The antibody Fv in this study covered a stretch of β-strands and their adjoining loops on a YbjN domain-containing protein from Sphingomonas. That surface mixed aromatic and aliphatic side chains with charges of both signs. All structures and binding outcomes described here were computed from models of the complex, and none was measured.

Target, possibly one domain of the protein: MKMLVLAALASLSLAAQAEAQVRSSDPQSVARALKDAGYKSELTKDGEGDPIIRSVASGYKFTIFFLNCEAHRNCGDIQFYIGWTNKLSPERANVWNSKHRFARAYSDGQGEAALEYDVNFEDQAIPDALFRKDLELWDMLVGRFATFVDEKP

Starting Fv: VH: QVQLVQSGAEVKKPGSSVKVSCKASGGSLSNDAISWVRQAPGQGLEWMGGIIPIYGRTNYAQKFQGRVTITADESTSTAYMELSSLRSEDTAVYYCARGRPPGGGSFALDFDAMAIWGQGTTVTVSS VL: QSALTQPASVSASPGQSITISCTGTSSDEGGFNDDSWYQQHPGKAPKLLIFDVSKRPSGVSHRFSGSKSGNTASLTISGLQAEDEADYYCASAQDLMTVVFGTGTKVTVL

Here is the predicted structure of the unmutated complex.
């Protein structure tokens, strides 16, 4: 009496896909996501310990500020910032803002142009793929804004 | 025309502190990157540190860590540099400079391209 | 962070070209092209001549040009004139958003 029980249990192991994620509370994750997307990335800290990243979009240098920080860390947001020495009136800034989403323009304390793009994380992470879309959108808007501020009256 | 106007010359004793002011005319400092640079007699330029007032961000050269404090008052459009524990080697002209190139073009908000300079403030440290 | 290395002095006759080297900058392959050049006449504040390696601010003569190869930035002054007699400093941004100046070069017009 031979009982051969061949139970082939196909174990469906869902390998948890370790999807790379970006958090404003983890400045290294932001710097890595920039590099992975093909952007220059220099992560540094200021003299008080708040993170800053330097990068390039459409051939223009820009800064990523880490904001809404708790004791210079656990930052809730990042902001992409670029300035131009071109003059921008508040009225002309409103023309841009009424026609474009995501990146806001303003006339700074010198009457010159600035463009900013905020990414809100709060206490969450986003996938690298979504962060890359934010970067691509920023890059496109920087290129459009460069043309916009260079137009002569 | 943006101009940076600095406070007047100072004579200090060793071990004391000095605080130099740098006032911007023709606008606010909120979107500026303000550097402090010194030059000892017969010597080269030496970057000490800087501030980005809109974010309250400072960076210091390692040589001056712990002795220099850079601040800004946006309501008066004035930046300050305070150097403590003065020594005779701190005798120099102290400049403020703004990192925003003239004549158009883009910039990151950082300490590069110091295009506009204050007139300088002579600090003499002697006993 | 050590100062960037420049020659102590360079001299030439009017109309000649000179080149001032600045060694110890960030690599042109991995850097942000953050090199700048300043002119300083005696008793005066420095004046920006070149930023981002090779860009001239408005109002700076086309006789001034900048370039970079590897860790060395260069300033070229063509058509040397008497008013070019001054001290010249390079500067480079470093890895902590800090700036380092070069040792300075005195240009003498013979």
């Amino acid at each position: 009496m031979k009982m051969l029980v061949l139970a082939a249990l196909a174990s469906l192991s869902l390998a948890a896909q370790a999807e790379a994620q970006v958090r404003s509370s983890d400045p290294q994750s932001v710097a890595r996501a920039l590099k992975d997307a093909g952007y220059k990335s220099e992560l540094t800290k200021d003299g008080e310990g708040d993170p800053i990243i330097r990068s390039v979009a459409s051939g223009y240098k820009f800064t990523i500020f880490f904001l809404n920080c708790e004791a210079h860390r656990n930052c809730g947001d990042i902001q992409f910032y670029i300035g131009w020495t071109n003059k921008l009136s508040p009225e002309r800034a409103n023309v841009w803002n009424s026609k474009h989403r995501f990146a806001r323009a303003y006339s700074d304390g010198q009457g010159e142009a600035a463009l900013e793009y905020d990414v809100n994380f709060e206490d969450q992470a986003i996938p690298d793929a979504l962060f890359r879309k934010d970067l691509e959108l920023w890059d496109m808007l920087v290129g459009r804004f460069a043309t916009f501020v260079d137009e002569k009256p | 025309q943006v101009q940076l106007v600095q406070s007047g010359a100072e004579v200090k004793k060793p071990g004391s502190s000095v605080k130099v002011s740098c006032k911007a005319s023709g606008g606010s400092l909120s979107n500026d990157a303000i550097s402090w640079v010194r030059q000892a007699p017969g010597q080269g330029l030496e970057w000490m540190g800087g501030i980005i007032p809109i974010y309250g961000r400072t960076n210091y050269a390692q040589k001056f860590q712990g002795r220099v404090t850079i601040t800004a008052d946006e309501s008066t459009s004035t930046a300050y540099m305070e150097l403590s524990s003065l020594r005779s080697e701190d005798t120099a002209v102290y400049y403020c400079a703004r990192g925003r190139p003239p004549g158009g073009g883009s910039f990151a908000l950082d300490f590069d391209a110091m295009a506009i300079w204050g007139q300088g403030t002579t600090v003499t440290v002697s006993s | 962070q050590s100062a960037l290395t420049q020659p102590a002095s360079v001299s030439a006759s009017p109309g000649q070209s000179i080149t001032i080297s600045c060694t110890g900058t960030s690599s042109d392959e991995g850097g942000f092209n953050d090199d700048s050049w300043y002119q300083q006449h005696p008793g005066k504040a420095p004046k920006l001549l070149i930023f981002d390696v090779s860009k001239r601010p408005s109002g700076v003569s086309h006789r001034f040009s900048g370039s970079k190869s590897g860790n060395t930035a260069s300033l070229t002054i063509s058509g040397l004139q008497a008013e070019d007699e001054a001290d010249y400093y390079c500067a480079s941004a470093q890895d902590l958003m800090t700036v380092v100046f070069g040792t300075g070069t005195k240009v003498t017009v013979l």

Binder residues carry the prefix H: (heavy chain) or L: (light chain), and target residues carry none. Numbering runs sequentially along each chain rather than by an antibody scheme. Each variant was made from and compared with the incumbent, the best design so far.

The first round combined H:Ser28 to Thr with H:Arg57 to Lys. The serine had hydrogen-bonded through its backbone to Gly109 and Gln110. The arginine had formed salt bridges with Asp46 and Asp50, lain against Ile52 and Phe65, and bonded to the backbone of Pro51 and Phe66. The variant was expected to be a much weaker binder. No reliable complex emerged, and the loss could not be assigned to either replacement.

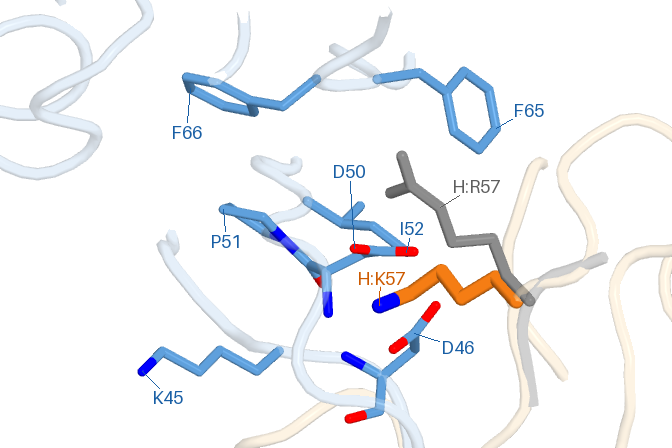
H:Arg57 to Lys, laid onto the earlier design's pose near Asp46, Asp50 and Phe65, with the old side chain gray, the new one orange and target residues blue. Here and below, any dashes link polar atoms that lie close in one sampled model; the description keeps to bonds found in a majority of the models.

Round two changed H:Gly105 to Lys in CDR-H3, where the glycine backbone had hydrogen-bonded to Thr85. This was expected to reduce affinity sharply. The binder's placement became uncertain; perhaps added positive charge suited this loop poorly.

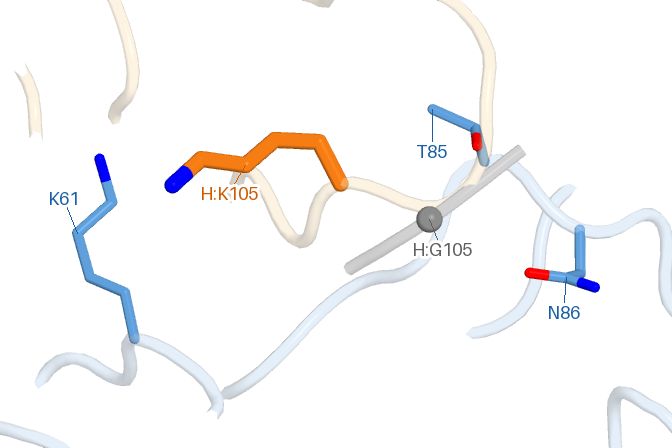
H:Gly105 to Lys, with Lys61, Thr85 and Asn86.

Next came H:Asn31 to Arg and H:Tyr55 to Arg. The asparagine had hydrogen-bonded to Tyr81 and Tyr106 and touched Asp108, while the tyrosine had rested on Phe65 and Leu67 and bonded to Gln79. Together the replacements were expected to hurt badly. The model gave no trustworthy arrangement, though long, charged side chains were plausibly poor substitutes on this largely uncharged patch.

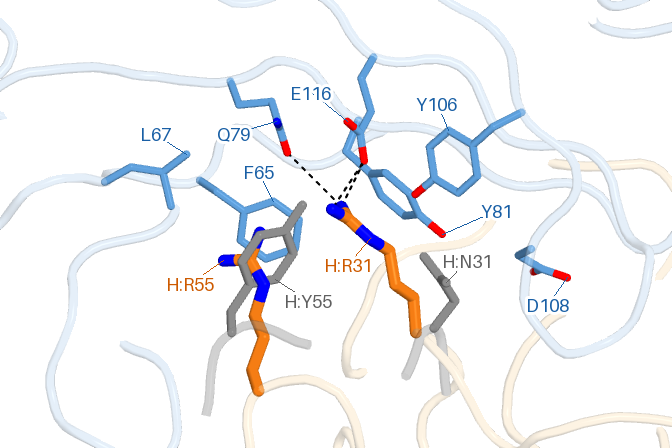
H:Asn31 to Arg and H:Tyr55 to Arg, with Phe65, Leu67, Gln79, Tyr81 and Tyr106.

Round four paired H:Ile54 to Lys with H:Arg57 to Lys. The isoleucine had only grazed Tyr106, whereas the arginine had engaged Asp46, Asp50 and their neighbors. The pair was expected to enhance affinity and became the incumbent. H:Lys54 hydrogen-bonded to Tyr106 and formed a salt bridge with Glu116, while H:Lys57 kept the salt bridges and the contacts with Ile52 and Phe65. Reaching an unused carboxylate probably helped, although neither replacement was tested alone. The result also cast suspicion on H:Thr28 in the first round.

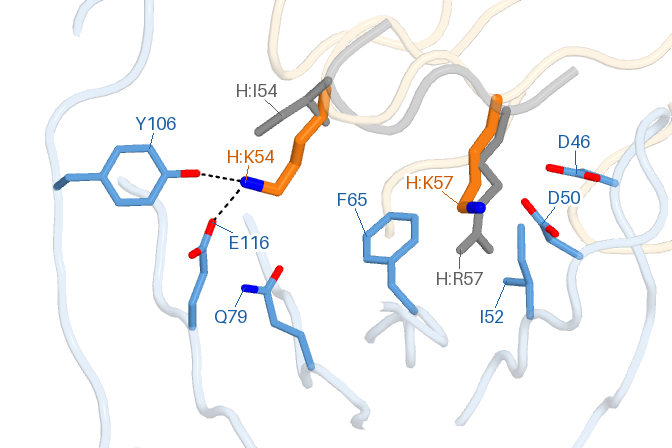
H:Ile54 to Lys and H:Arg57 to Lys, with Asp46, Asp50, Tyr106 and Glu116.

In round five, H:Lys54 to Leu accompanied L:Leu96 to Ile. The lysine had bound Tyr106 and Glu116; the light-chain leucine had contacted Ile52 and Arg54 and made a backbone hydrogen bond to Glu42. A far weaker binder was expected. H:Leu54 scarcely reached the target, and L:Ile96 added contact with Thr44 but lost the Glu42 bond. The missing salt bridge was a likely cause, though not an isolated one.

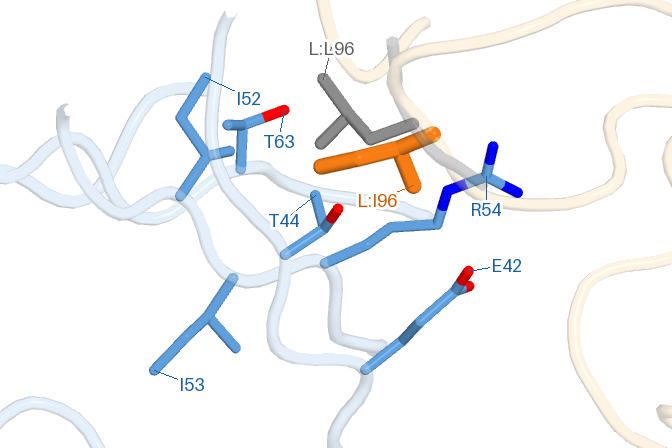
L:Leu96 to Ile, with Glu42, Thr44, Ile52 and Arg54.

Round six made H:Lys54 to Val and H:Phe107 to Leu. The lysine had paired with Glu116, and the phenylalanine had lain along Gly83, Trp84 and Thr85, bonded backbone to backbone with Gly83. Affinity was expected to fall steeply, and no dependable pose was found. Losing the charge, the aromatic ring or both could have been responsible.

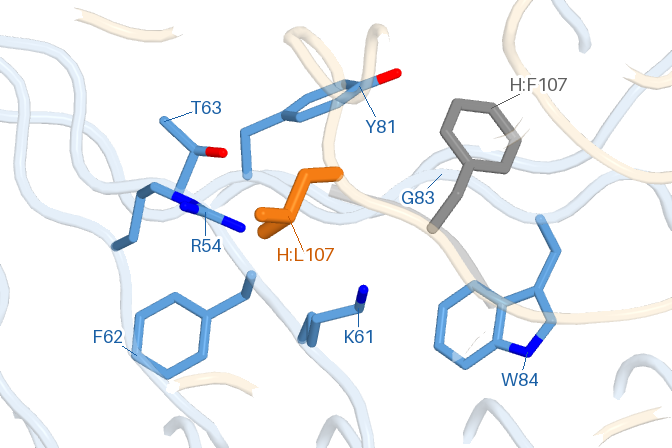
H:Phe107 to Leu, with Tyr81, Gly83 and Trp84.

H:Ala108 to Gly then removed the methyl group from a residue touching Lys61 and Phe62. Affinity was expected to stay about the same, and the incumbent remained. The glycine made a backbone hydrogen bond to Thr63, possibly offsetting the lost contact.

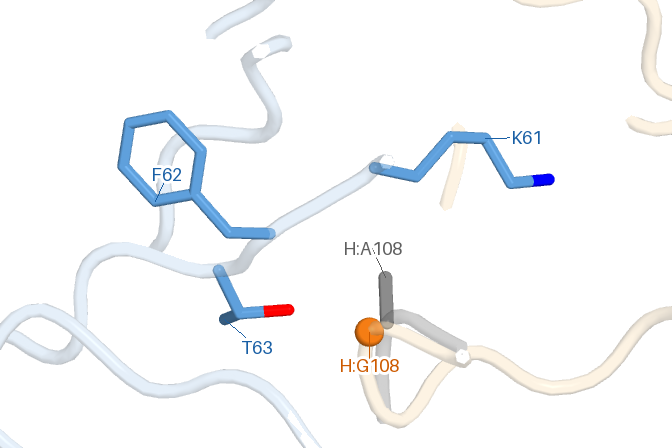
H:Ala108 to Gly, with Lys61, Phe62 and Thr63.

Round eight tried H:Gly27 to Ser, at a CDR-H1 position that had just brushed Gly109 and Gln110. The replacement was expected to hurt greatly. Yet the serine settled against Gln110 and hydrogen bonds appeared elsewhere, so the contacts did not explain the result.

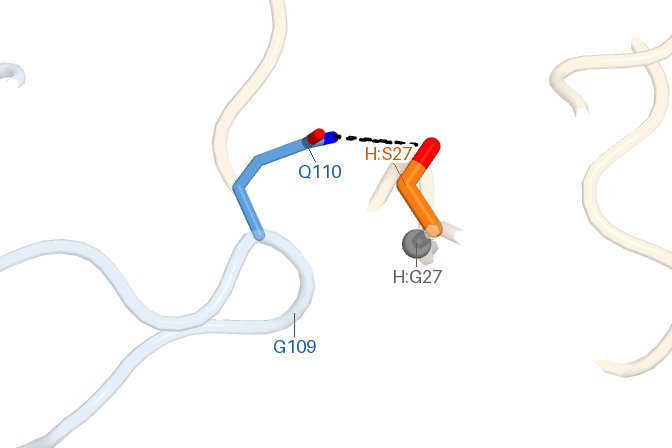
H:Gly27 to Ser, with Gly109 and Gln110.

The ninth round changed H:Gly105 to Glu, at the backbone link to Thr85. This variant was expected to be a stronger binder and took over as incumbent. The link survived, H:Pro101 came against Thr85, and the H:Pro102 backbone hydrogen-bonded to it. Because the glutamate formed no salt bridge with the target, the benefit probably lay in how the loop settled. Its acceptance also suggested that size alone had not been lysine's problem here.

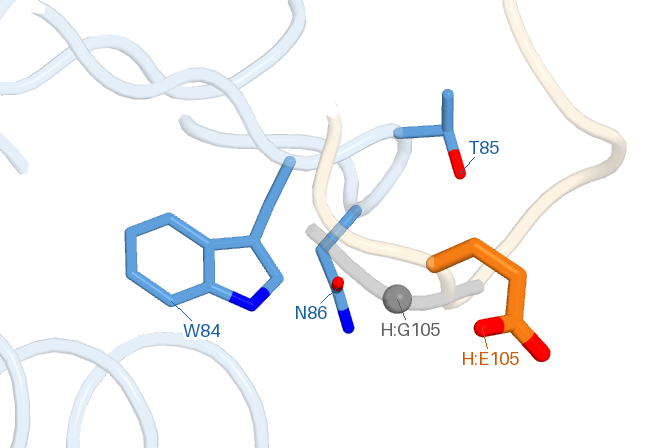
H:Gly105 to Glu, with Trp84, Thr85 and Asn86.

Round ten made L:Leu96 to Ala. The leucine had touched Ile52, Arg54 and Thr63, with its backbone bonded to Glu42. The replacement was expected to help and was carried forward. Alanine retained only the contacts with Ile52 and Arg54, but H:Asp110 now lay against Arg54. The smaller side chain may have let the surrounding loops fit more closely around that arginine.

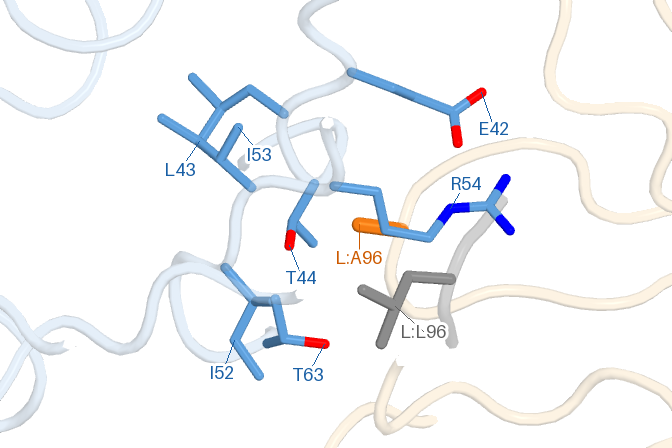
L:Leu96 to Ala, with Glu42, Ile52, Arg54 and Thr63.

L:Phe32 to Tyr followed, adding a hydroxyl to a ring that had spanned Lys40, Glu42, Arg54, Ser55, Val56 and Lys61. No real change in affinity was expected. Tyrosine covered the same patch except for Glu42 and gained no hydrogen bond, suggesting that the ring did the work.

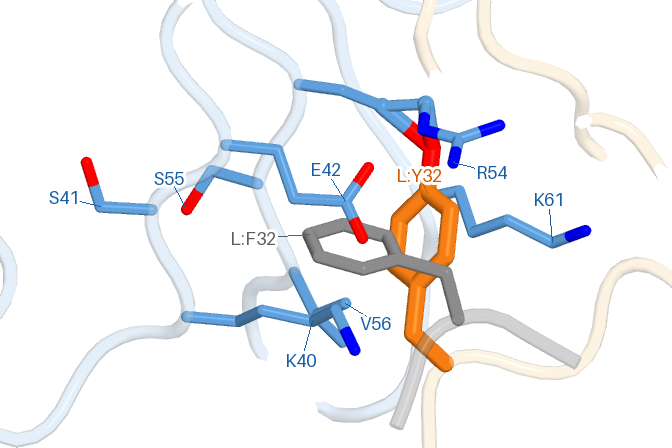
L:Phe32 to Tyr, with Lys40, Glu42, Arg54, Val56 and Lys61.

Round twelve introduced H:Gly27 to Asn, where glycine had sat at the fringe of Gly109 and Gln110. It was expected neither to help nor to hurt. The asparagine took over the backbone bond to Gly109 from H:Ser28, apparently an even exchange. A simple lack of room therefore seemed an unlikely explanation for the earlier serine result.

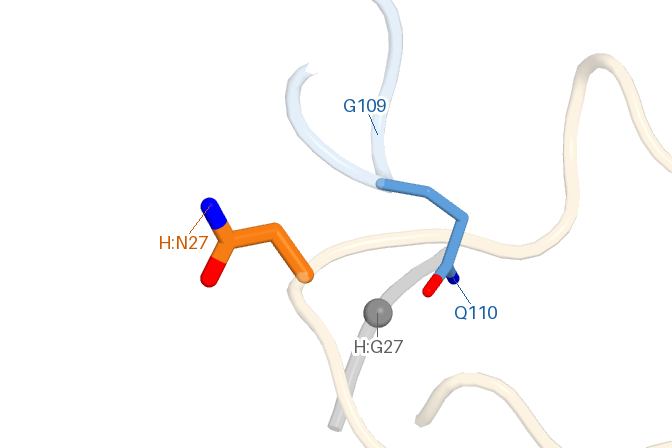
H:Gly27 to Asn, with Gly109 and Gln110.

H:Pro102 to Asn altered a residue whose backbone had bonded to Thr85. The variant was expected to bind about as well as the incumbent. Asparagine lost that bond and made only glancing contact, so the bond seemed dispensable, perhaps because neighboring residues still held Thr85.

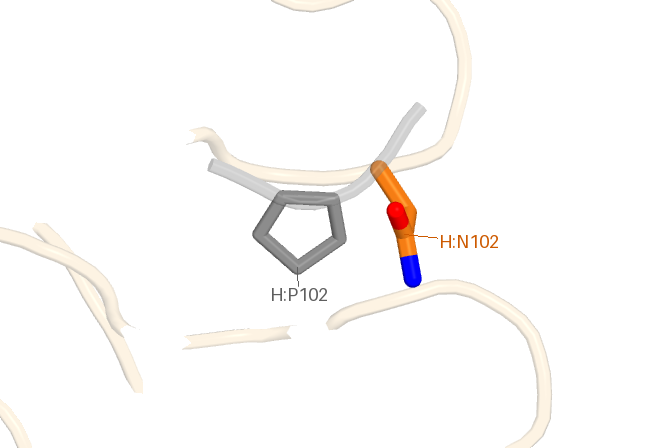
H:Pro102 to Asn, with no target residue close enough to be drawn.

Round fourteen joined H:Phe107 to Tyr with H:Ala108 to Pro, changing residues that had lain against Gly83 to Thr85 and against Lys61 and Phe62, respectively. Affinity was expected to be essentially unchanged. Tyrosine kept the Gly83 backbone bond but lost the other close contacts. Proline kept alanine's partners and gained a backbone bond to Thr63 as H:Leu109 lost one. Preserved backbone pairing may have sustained the fit.

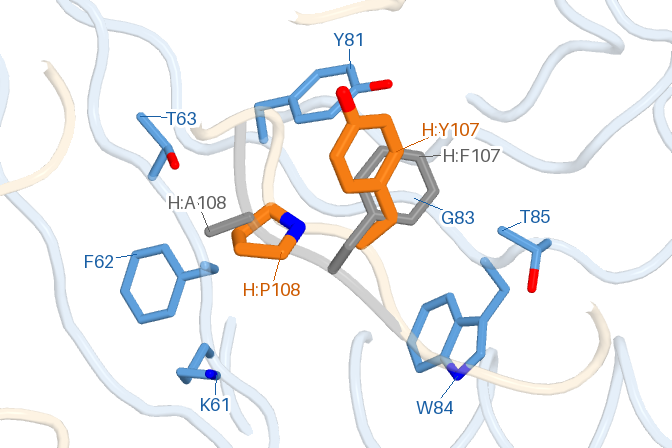
H:Phe107 to Tyr and H:Ala108 to Pro, with Lys61, Phe62, Thr63, Gly83 and Trp84.

Round fifteen changed L:Met97 to Thr, where methionine had rested on Thr44 and Ile52. This was expected to reduce affinity. Threonine touched Thr44 and Asp46 but no longer Ile52, probably because it lacked methionine's nonpolar reach.

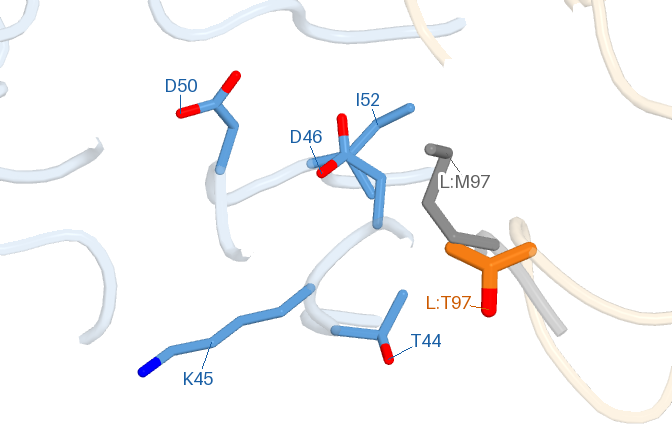
L:Met97 to Thr, with Thr44, Asp46 and Ile52.

In round sixteen, H:Glu105 to Thr replaced a residue that had held Thr85 through its backbone. The variant was expected to be a comparable binder, and the incumbent stayed. Threonine preserved the backbone bonding, which implied that negative charge was unnecessary here.

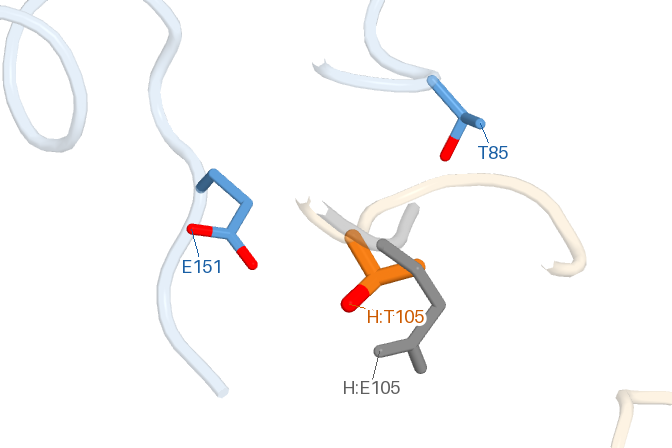
H:Glu105 to Thr, with Thr85 and Glu151.

The best design overall came from round ten and carried H:Ile54 to Lys, H:Arg57 to Lys, H:Gly105 to Glu and L:Leu96 to Ala. It was expected to be a much stronger binder than the starting Fv, and its interface was modeled with confidence.

Final Fv: VH: QVQLVQSGAEVKKPGSSVKVSCKASGGSLSNDAISWVRQAPGQGLEWMGGIIPKYGKTNYAQKFQGRVTITADESTSTAYMELSSLRSEDTAVYYCARGRPPGGESFALDFDAMAIWGQGTTVTVSS VL: QSALTQPASVSASPGQSITISCTGTSSDEGGFNDDSWYQQHPGKAPKLLIFDVSKRPSGVSHRFSGSKSGNTASLTISGLQAEDEADYYCASAQDAMTVVFGTGTKVTVL

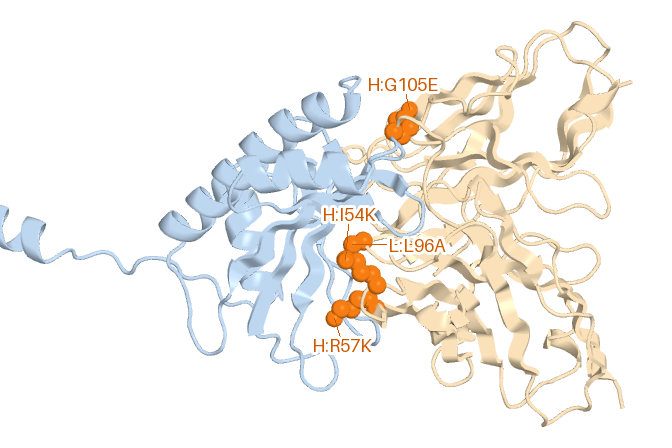
The whole final complex, with the target pale blue, the binder pale orange and side chains that differ from the start as orange spheres.

The predictions favored a binder whose CDR-H3 backbone paired with Gly83 and Thr85, with glutamate or threonine at H:105 and an aromatic ring at H:107. They favored lysine at H:54 facing Tyr106 and Glu116, together with lysine at H:57 beside Asp50. The best model also kept H:Asn31 against Tyr81 and Tyr106, H:Tyr55 on Phe65 and Leu67, and H:Arg100 paired with Asp108 and Glu112. Around Arg54 and Lys61 it placed aspartates, including H:Asp110, H:Asp112 and L:Asp52, and an aromatic ring at L:32. Near Ile52, a small side chain at L:96 and a long nonpolar one at L:97 were preferred, while H:102 and H:108 tolerated the replacements tried.

The predictions argued against lysine at H:105, serine at H:27 and threonine at L:97. On the less certain evidence of paired replacements, they also disfavored threonine at H:28, arginines at H:31 and H:55, aliphatic residues at H:54, isoleucine at L:96 and leucine at H:107.